# Mutating a nanobody against a DUF4124 domain

A phenylalanine on one of the target's helices was the landmark of this site, with several nanobody side chains gathered around its ring. The target was a DUF4124 domain-containing protein from Hydrogenophaga, and our binder was a nanobody of 120 residues. Nothing here was measured: the structures were computed, and every outcome was inferred from them.

Target sequence: MHTRSLAPLLFALALLGAGAPANAADAPPAGAPDIWRWTDRFGHLHYTPKIDIPPERRAFAEPASAPLPPGTTACDAAWNRYRANQACFDAFRVVGGGLKPDAFRYCQELPQPQPCR

Starting nanobody: QVQLQESGGGLVQPGGSLRLSCTASESLSSLYAMGWYRQISGKERELVARINIRKGATDYSDSVKGRFTITRDNTKNTVYLQMNSLKRGDTAVYYCNALKFRYGEFKNIWGQGTQVTVSS

Co-folded model of the target and the binder:
Amino acid sequence: MHTRSLAPLLFALALLGAGAPANAADAPPAGAPDIWRWTDRFGHLHYTPKIDIPPERRAFAEPASAPLPPGTTACDAAWNRYRANQACFDAFRVVGGGLKPDAFRYCQELPQPQPCR
Amino acid sequence: QVQLQESGGGLVQPGGSLRLSCTASESLSSLYAMGWYRQISGKERELVARINIRKGATDYSDSVKGRFTITRDNTKNTVYLQMNSLKRGDTAVYYCNALKFRYGEFKNIWGQGTQVTVSS
């Protein structure tokens, strides 16, 4: 009964979920904004919803929940989750800086991790 | 910590070709991405071509699409930039780049740079 590659994107995330290596990113809650990590043409890192990625950069980009490279520490994984979560909240920001109430329905409040050594 | 060793730059006539190489001091699998940026005199360093190591997906600037090709050899920890149909506007210092997720962020690691000059 396990997922076969014919399933929707939701089943693709399930293929990564159970038994993942310690450095795998957590999947976002259902209904949350689709946050991706990517770098612009100058090499600067961004976490944004997929729709905000310039089209020419999308094939290179990955979901923030995608696996980090082998050898990534737990500290690095925590920072990836934190930044993705901050971008989730930013997706609910209104002009003038306030947050739409739905942010707390879809985004998790996470403490900022300690600096990695 | 990761070291990048570049080679292959030089002087070439317009319409000519060059191939750049960059070898990483560790397995490519530990890196998020590798690629090439260039700095044209008086301008900011800008993307030329890069490859996502996990996905194999490539990313090219519009100015080089169809003329430049990035490839990799995982067994040699090396990426290559084949540059064809070179134009005078391609004259720049070309830097190998690697992205590694370290210390809670994607860190850019740079080579020393190699000069490419397109002139008749």
């Amino acid at each position: 009964m396990h997922t076969r590659s014919l399933a929707p994107l939701l089943f693709a995330l399930a293929l990564l979920g159970a038994g993942a290596p310690a450095n795998a990113a957590d999947a976002p809650p259902a209904g949350a904004p689709d946050i991706w990590r990517w770098t612009d043409r100058f090499g600067h890192l961004h976490y944004t919803p997929k729709i905000d990625i310039p089209p020419e950069r999308r094939a290179f980009a990955e979901p923030a929940s995608a696996p980090l490279p082998p050898g990534t520490t737990a500290c690095d994984a925590a920072w990836n989750r934190y930044r993705a979560n901050q971008a989730c909240f930013d997706a609910f920001r209104v002009v003038g800086g306030g947050l739409k109430p739905d942010a707390f329905r879809y985004c998790q409040e996470l403490p900022q991790p300690q600096p990695c050594r | 910590q990761v070291q990048l060793q570049e080679s292959g730059g030089g002087l070439v006539q317009p319409g000519g070709s060059l191939r750049l190489s960059c070898t990483a001091s560790e397995s490519l699998s530990s890196l998020y991405a590798m690629g090439w940026y260039r700095q044209i005199s008086g301008k900011e360093r800008e993307l030329v071509a890069r490859i996502n190591i996990r996905k194999g997906a490539t990313d090219y600037s519009d100015s080089v699409k169809g003329r430049f090709t990035i490839t990799r050899d995982n067994t040699k920890n090396t990426v290559y930039l084949q540059m064809n149909s070179l134009k005078r506007g391609d004259t720049a210092v070309y830097y190998c780049n690697a992205l590694k997720f370290r210390y809670g962020e994607f860190k850019n690691i740079w080579g020393q740079g190699t000069q490419v000059t397109v002139s008749s």

Numbering runs sequentially along each chain, with no antibody scheme. At the start, the nanobody's CDR2 loop lay against that phenylalanine, target Phe60. Its framework met the target's turn from Arg41 to Gly43, and CDR3 reached the helix carrying target Asp76. Each mutation was made on the working design, the best so far, and compared with it.

## Aspartate 59 to alanine

We began in CDR2, where Asp59 formed a salt bridge with target Arg57 and packed against that arginine and Phe60. With alanine, predicted affinity was far lower. The complex could no longer be modelled with confidence, so there were no new contacts to read. Losing the charge pair was a likely cause, and Asp59 stayed.

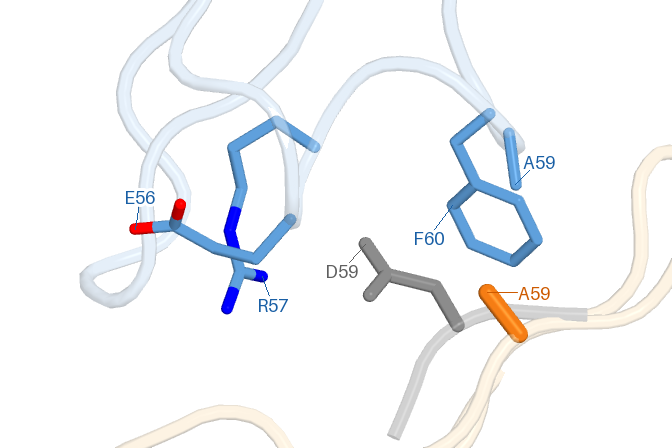
Aspartate 59 to alanine near target Arg57 and Phe60, with the old side chain gray, the new one orange and target residues blue. Dashes in these pictures mark polar contacts in a single prediction; a bond that most other predictions lack is treated as absent in the text.

## Glutamate 105 to threonine

In CDR3, Glu105 only grazed target Arg83. Threonine scored about level with the working design and was not kept. It brushed target Leu45 instead, and neither side chain seemed engaged enough to matter.

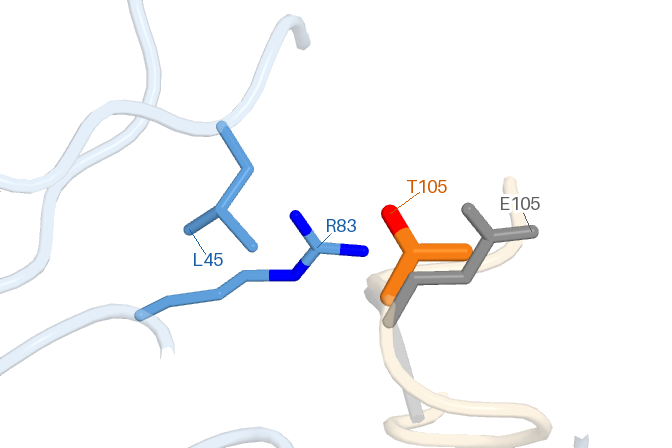
Glutamate 105 to threonine, with target Leu45 and Arg83.

## Glycine 104 to leucine

Next door, Gly104 hydrogen-bonded through its backbone to target Asp76 and Arg83. The leucine design ranked worse, so glycine remained. Only the Arg83 bond survived, and despite new contacts elsewhere, the framework lost ties to the target's Arg41 turn. Glycine allows backbone shapes that leucine resists, so the mutation may have shifted the loop and the pose.

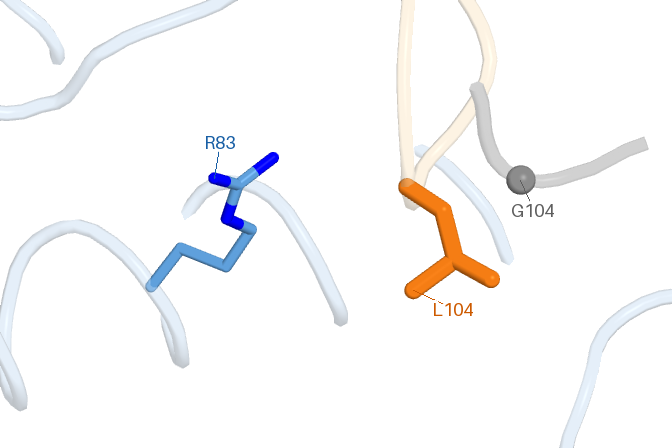
Glycine 104 to leucine near target Arg83, with the old binder laid onto the new pose.

## Arginine 102 to histidine

Arg102 of CDR3 made only glancing contact with target Asp76. Histidine scored below it and was dropped. The contact stayed just as faint and did not explain the result, although a longer-range attraction between arginine and aspartate may have been lost.

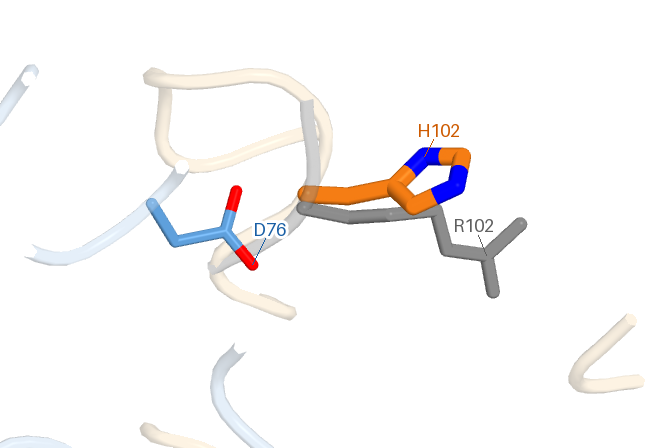
Arginine 102 to histidine beside target Asp76.

## Phenylalanine 106 to leucine

Phe106, also in CDR3, rested on Arg37 and Leu45 in the target's strands. Predicted affinity was higher with leucine, and this became the working design. Leu106 packed on Leu45 alone, while the nanobody's Tyr32 gained contact with target Pro69. A smaller aliphatic side chain probably settled against the strands more easily than a rigid ring.

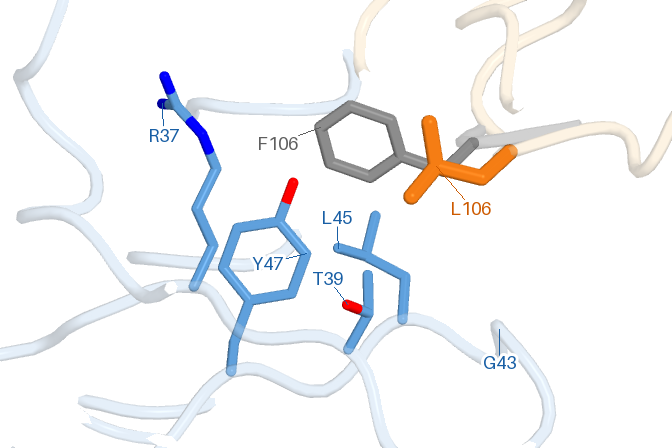
Phenylalanine 106 to leucine, with target Arg37, Leu45 and Tyr47.

## Leucine 106 to valine

The next design shortened that leucine, which sat on target Leu45. The ranking hardly moved, and we kept leucine. Valine reached the same partner, suggesting that a modest hydrophobic group was enough here.

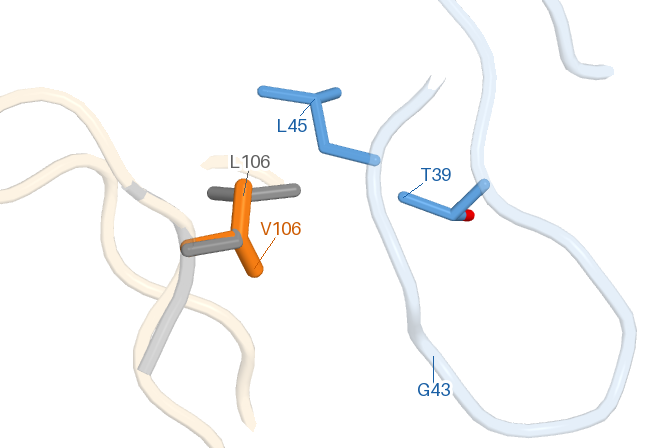
Leucine 106 to valine, with target Thr39, Gly43 and Leu45.

## Phenylalanine 101 to tryptophan

In the working design, Phe101 of CDR3 packed against target Asp76. Tryptophan was superior by the score and was carried forward. It kept Asp76 and extended to target Leu45, Leu68, Pro69 and Thr72. The broader ring presumably covered this largely nonpolar patch better, even though the nanobody's Tyr32 lost its hydrogen bonds and its Pro69 contact.

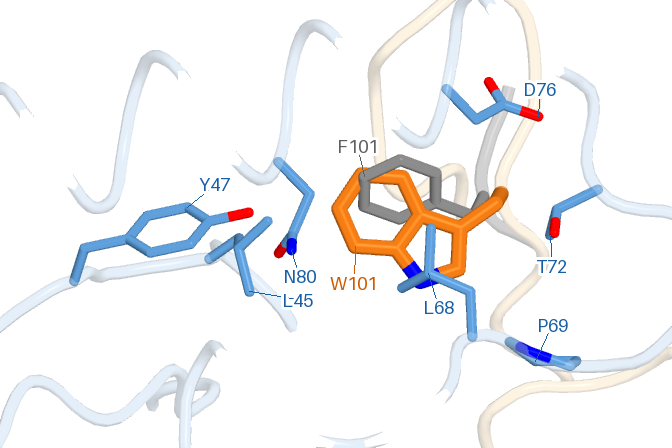
Phenylalanine 101 to tryptophan among target Leu45, Leu68, Pro69, Thr72 and Asp76.

## Tyrosine 32 to serine

Tyr32, in CDR1, was now packing on target Glu62. The serine design ranked better and became the working design. Ser32 merely brushed target Pro69, but framework Glu46 gained a salt bridge to target Arg41 and packing on Phe42, and framework Tyr37 regained target Gly43. Perhaps removing a bulky ring that had lost its hydrogen bonds let the nanobody seat more comfortably.

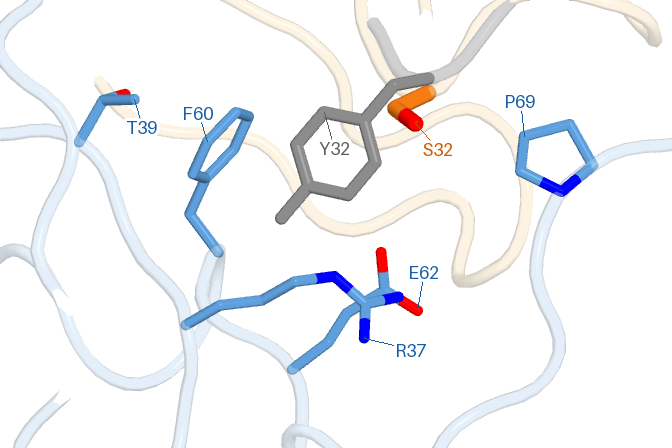
Tyrosine 32 to serine, with target Phe60, Glu62 and Pro69.

## Tryptophan 101 to methionine

By this point Trp101 lay across target Leu68, Pro69, Thr72, Asp76 and Asn80. Methionine scored far below it and was discarded. Of those partners only Asp76 remained. Hydrophobicity alone was apparently insufficient, since a thin, flexible chain could not cover the surface as a flat ring had.

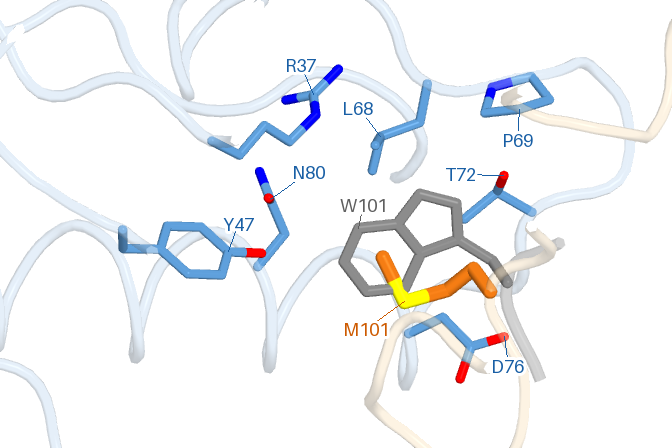
Tryptophan 101 to methionine, with target Leu68, Pro69, Thr72, Asp76 and Asn80.

## Serine 30 to arginine

Ser30 of CDR1 sat at the rim, just within reach of target Pro69 and Pro70. Arginine left predicted affinity essentially unchanged, and serine stayed. The longer chain also grazed target Gly71 but formed no salt bridge, so its charge probably had little to act on.

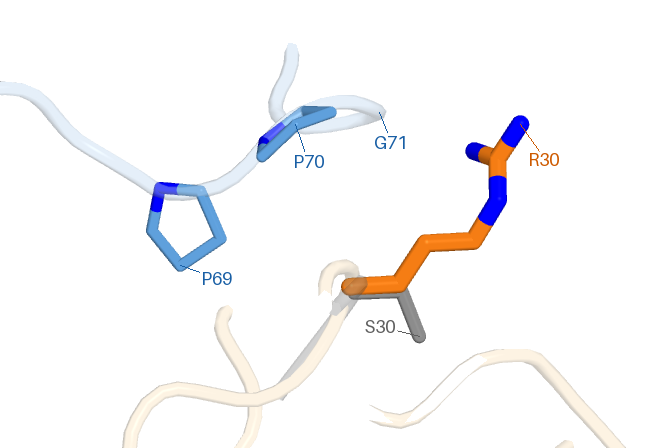
Serine 30 to arginine near target Pro69, Pro70 and Gly71.

## Asparagine 108 to aspartate

In CDR3, Asn108 hydrogen-bonded to the backbone of target Gly43. The aspartate design ranked far worse and was set aside. Asp108 held no stable contact, framework Tyr37 came off target Phe42 and Gly43, and the nanobody's Glu46 lost its bridge to Arg41. Asparagine's amide can donate a hydrogen bond to a backbone carbonyl, whereas a carboxylate cannot, which may be why this whole edge loosened.

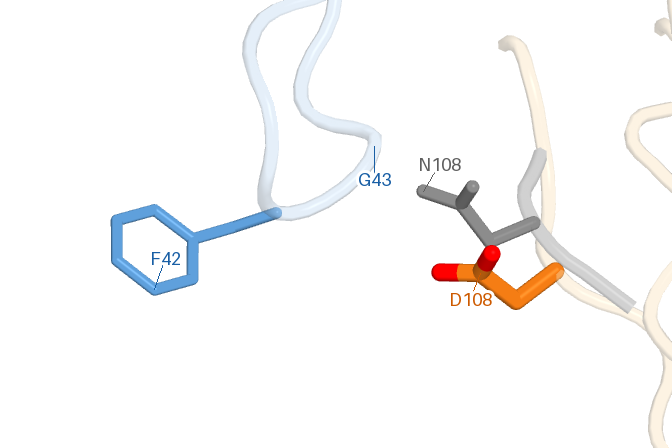
Asparagine 108 to aspartate beside target Phe42 and Gly43.

## Serine 30 to valine

We returned to Ser30 and its faint contact with target Pro69 and Pro70. Valine scored on a par with serine and was not adopted. It touched the prolines just as lightly, apparently burying too little to help.

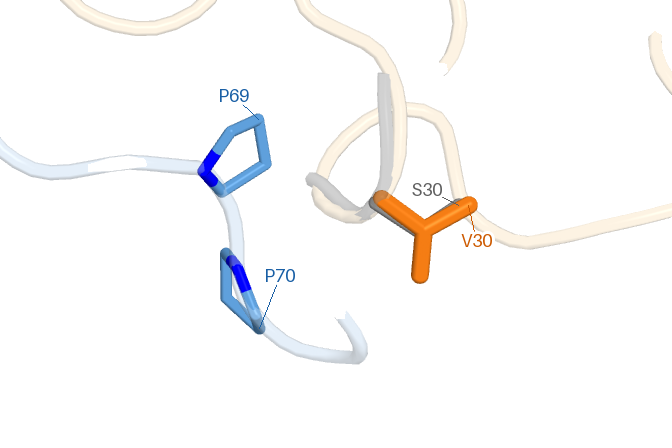
Serine 30 to valine, with target Pro69 and Pro70.

## Tryptophan 101 to tyrosine

This design put a different ring in place of Trp101, which spanned the target from Leu68 to Asn80. Tyrosine was inferior by the score, so tryptophan remained. It held Leu68, Pro69 and Thr72 and added a hydrogen bond to target Arg37, but lost Asp76 and Asn80. Tryptophan seemed able to cover both loop and helix, while the smaller rings managed only part.

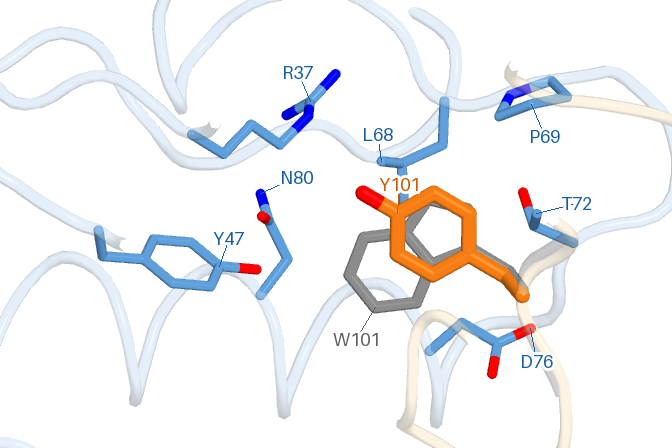
Tryptophan 101 to tyrosine, with target Arg37, Leu68, Pro69, Thr72, Asp76 and Asn80.

## Aspartate 59 to asparagine

Asp59 still paired with target Arg57 and leaned on Phe60. With its neutral counterpart, predicted affinity was lower, and we retained aspartate. Asn59 kept Phe60 and hydrogen-bonded to target Arg57 and the Glu56 backbone, but the salt bridge was gone. Set beside the much larger loss with alanine, this suggested that polar contacts could only partly replace the charge.

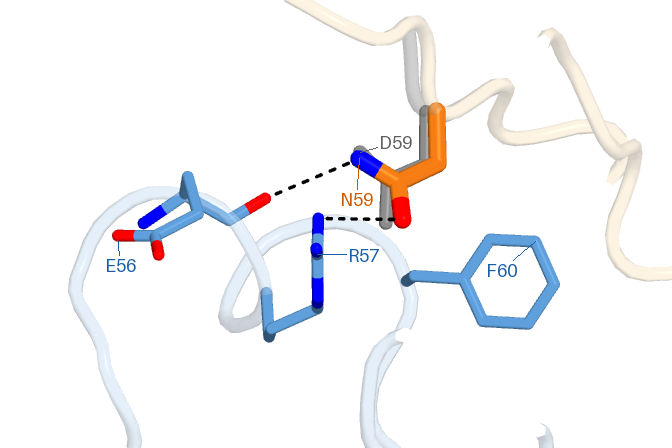
Aspartate 59 to asparagine, with target Glu56, Arg57 and Phe60.

## Lysine 55 to serine

Lys55 of CDR2 hydrogen-bonded to the backbone of target Ala59 and Ala61. Serine ranked about the same and was not carried forward. It made no lasting contact, so the lysine's bonds may have been worth little, as often happens when they compete with water.

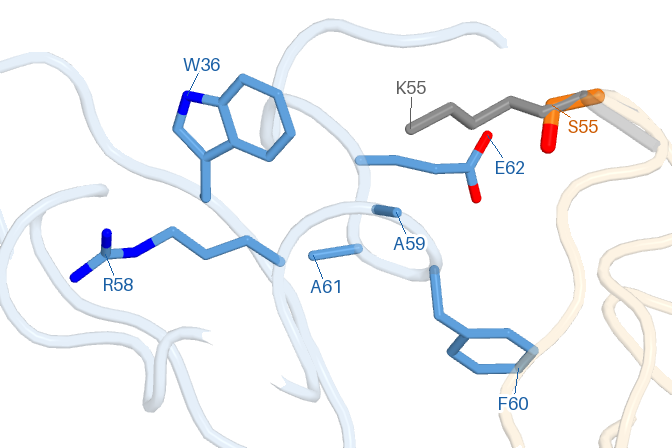
Lysine 55 to serine near target Ala59, Phe60 and Ala61.

## Serine 30 to proline

Here proline replaced Ser30, at the fringe of target Pro69 and Pro70. The score showed no real difference, and serine stayed. The contact remained marginal, suggesting that this position tolerated even a constrained backbone.

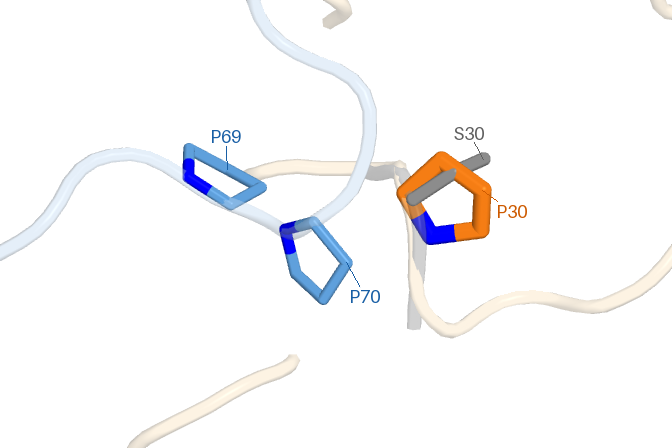
Serine 30 to proline beside target Pro69 and Pro70.

## Leucine 106 to tryptophan

Leu106 was still packed on target Leu45. The tryptophan design scored below the working design and was dropped. Its ring touched more of the target, adding Arg37 and Trp38, while the nanobody's Asn52 lost packing on target Glu62. As with phenylalanine, aromatic bulk here probably made the rest of the interface harder to fit.

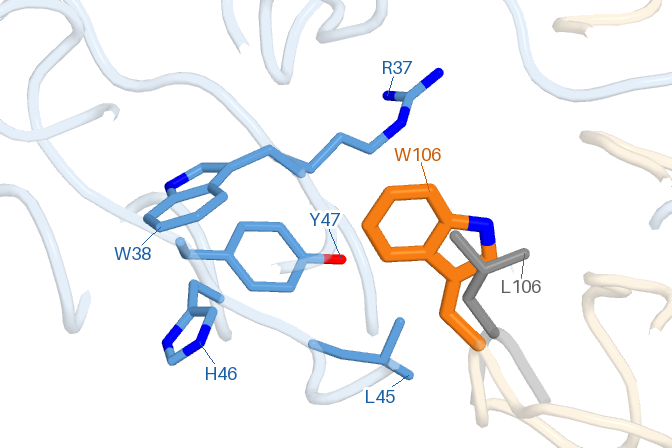
Leucine 106 to tryptophan, with target Arg37, Trp38 and Leu45.

## Glutamate 105 to lysine

This mutation reversed the charge of Glu105, which skimmed target Asp76 and Arg83. Predicted affinity held roughly steady, and glutamate remained. Lysine skimmed the same pair, so neither charge appeared to be put to use.

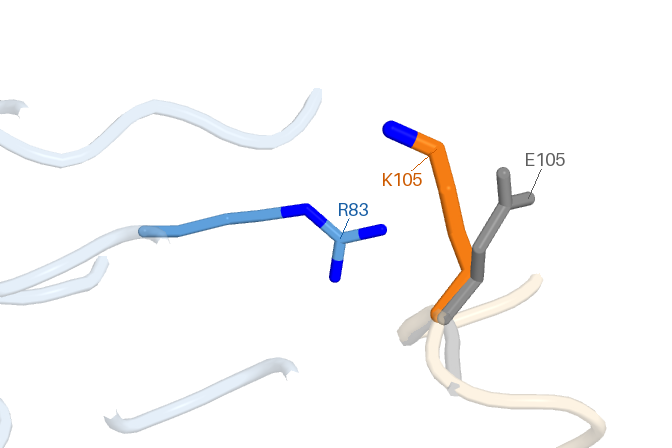
Glutamate 105 to lysine near target Arg83.

## Asparagine 52 to histidine

In CDR2, Asn52 packed on target Phe60 and Glu62, hydrogen-bonding to the backbone of the first and the side chain of the second. Histidine ranked about equal and was not kept. It lost the backbone bond but preserved the Phe60 packing and the Glu62 bond, which seemed to suffice.

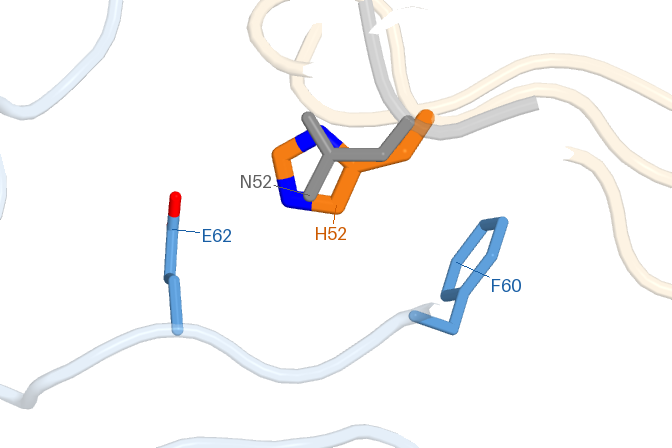
Asparagine 52 to histidine, with target Phe60 and Glu62.

## The final design

The best design carried phenylalanine 106 to leucine, phenylalanine 101 to tryptophan and tyrosine 32 to serine. It ranked far better than the start, and its interface was predicted with confidence.

Final nanobody: QVQLQESGGGLVQPGGSLRLSCTASESLSSLSAMGWYRQISGKERELVARINIRKGATDYSDSVKGRFTITRDNTKNTVYLQMNSLKRGDTAVYYCNALKWRYGELKNIWGQGTQVTVSS

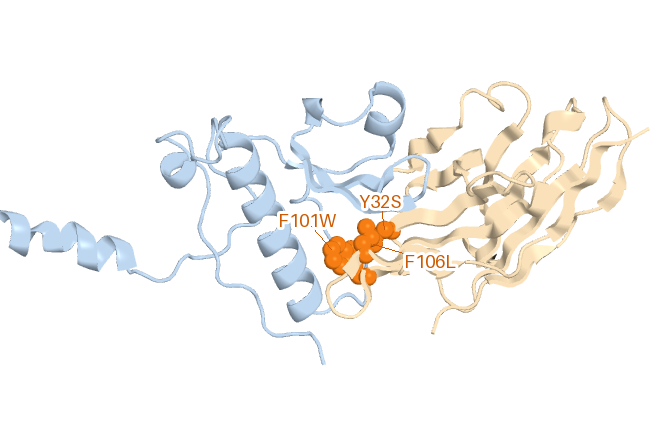
The whole final complex, with the target pale blue, the binder pale orange and the side chains that differ from the start as orange spheres.

## What this target wanted from a binder

The predictions favored a negative charge at nanobody position 59, facing target Arg57, and a broad ring at 101, with tryptophan spanning the target's Leu68 loop and Asp76 helix. They favored asparagine at 108 for its bond to the target's Gly43 backbone, and glycine at 104, whose backbone met target Asp76 and Arg83. A modest aliphatic residue suited 106, against target Leu45. Serine did better than tyrosine at 32 once Trp101 was present, and arginine did better than histidine at 102, for less clear reasons.

The nanobody's Tyr37, Glu46 and Leu47 held the target's Arg41 turn, and its Ala33 and Arg50 lay against Phe60, but these were never mutated, so their importance was untested. Positions 30, 52, 55 and 105 tolerated the substitutions tried, without gain.

By these predictions, the things to avoid were neutralizing 59, putting an acid at 108, shrinking 101, and adding bulk at 104 or an aromatic ring at 106. Extra contact paid off across the patch under position 101, but at 106 the smaller side chains touched less and scored higher.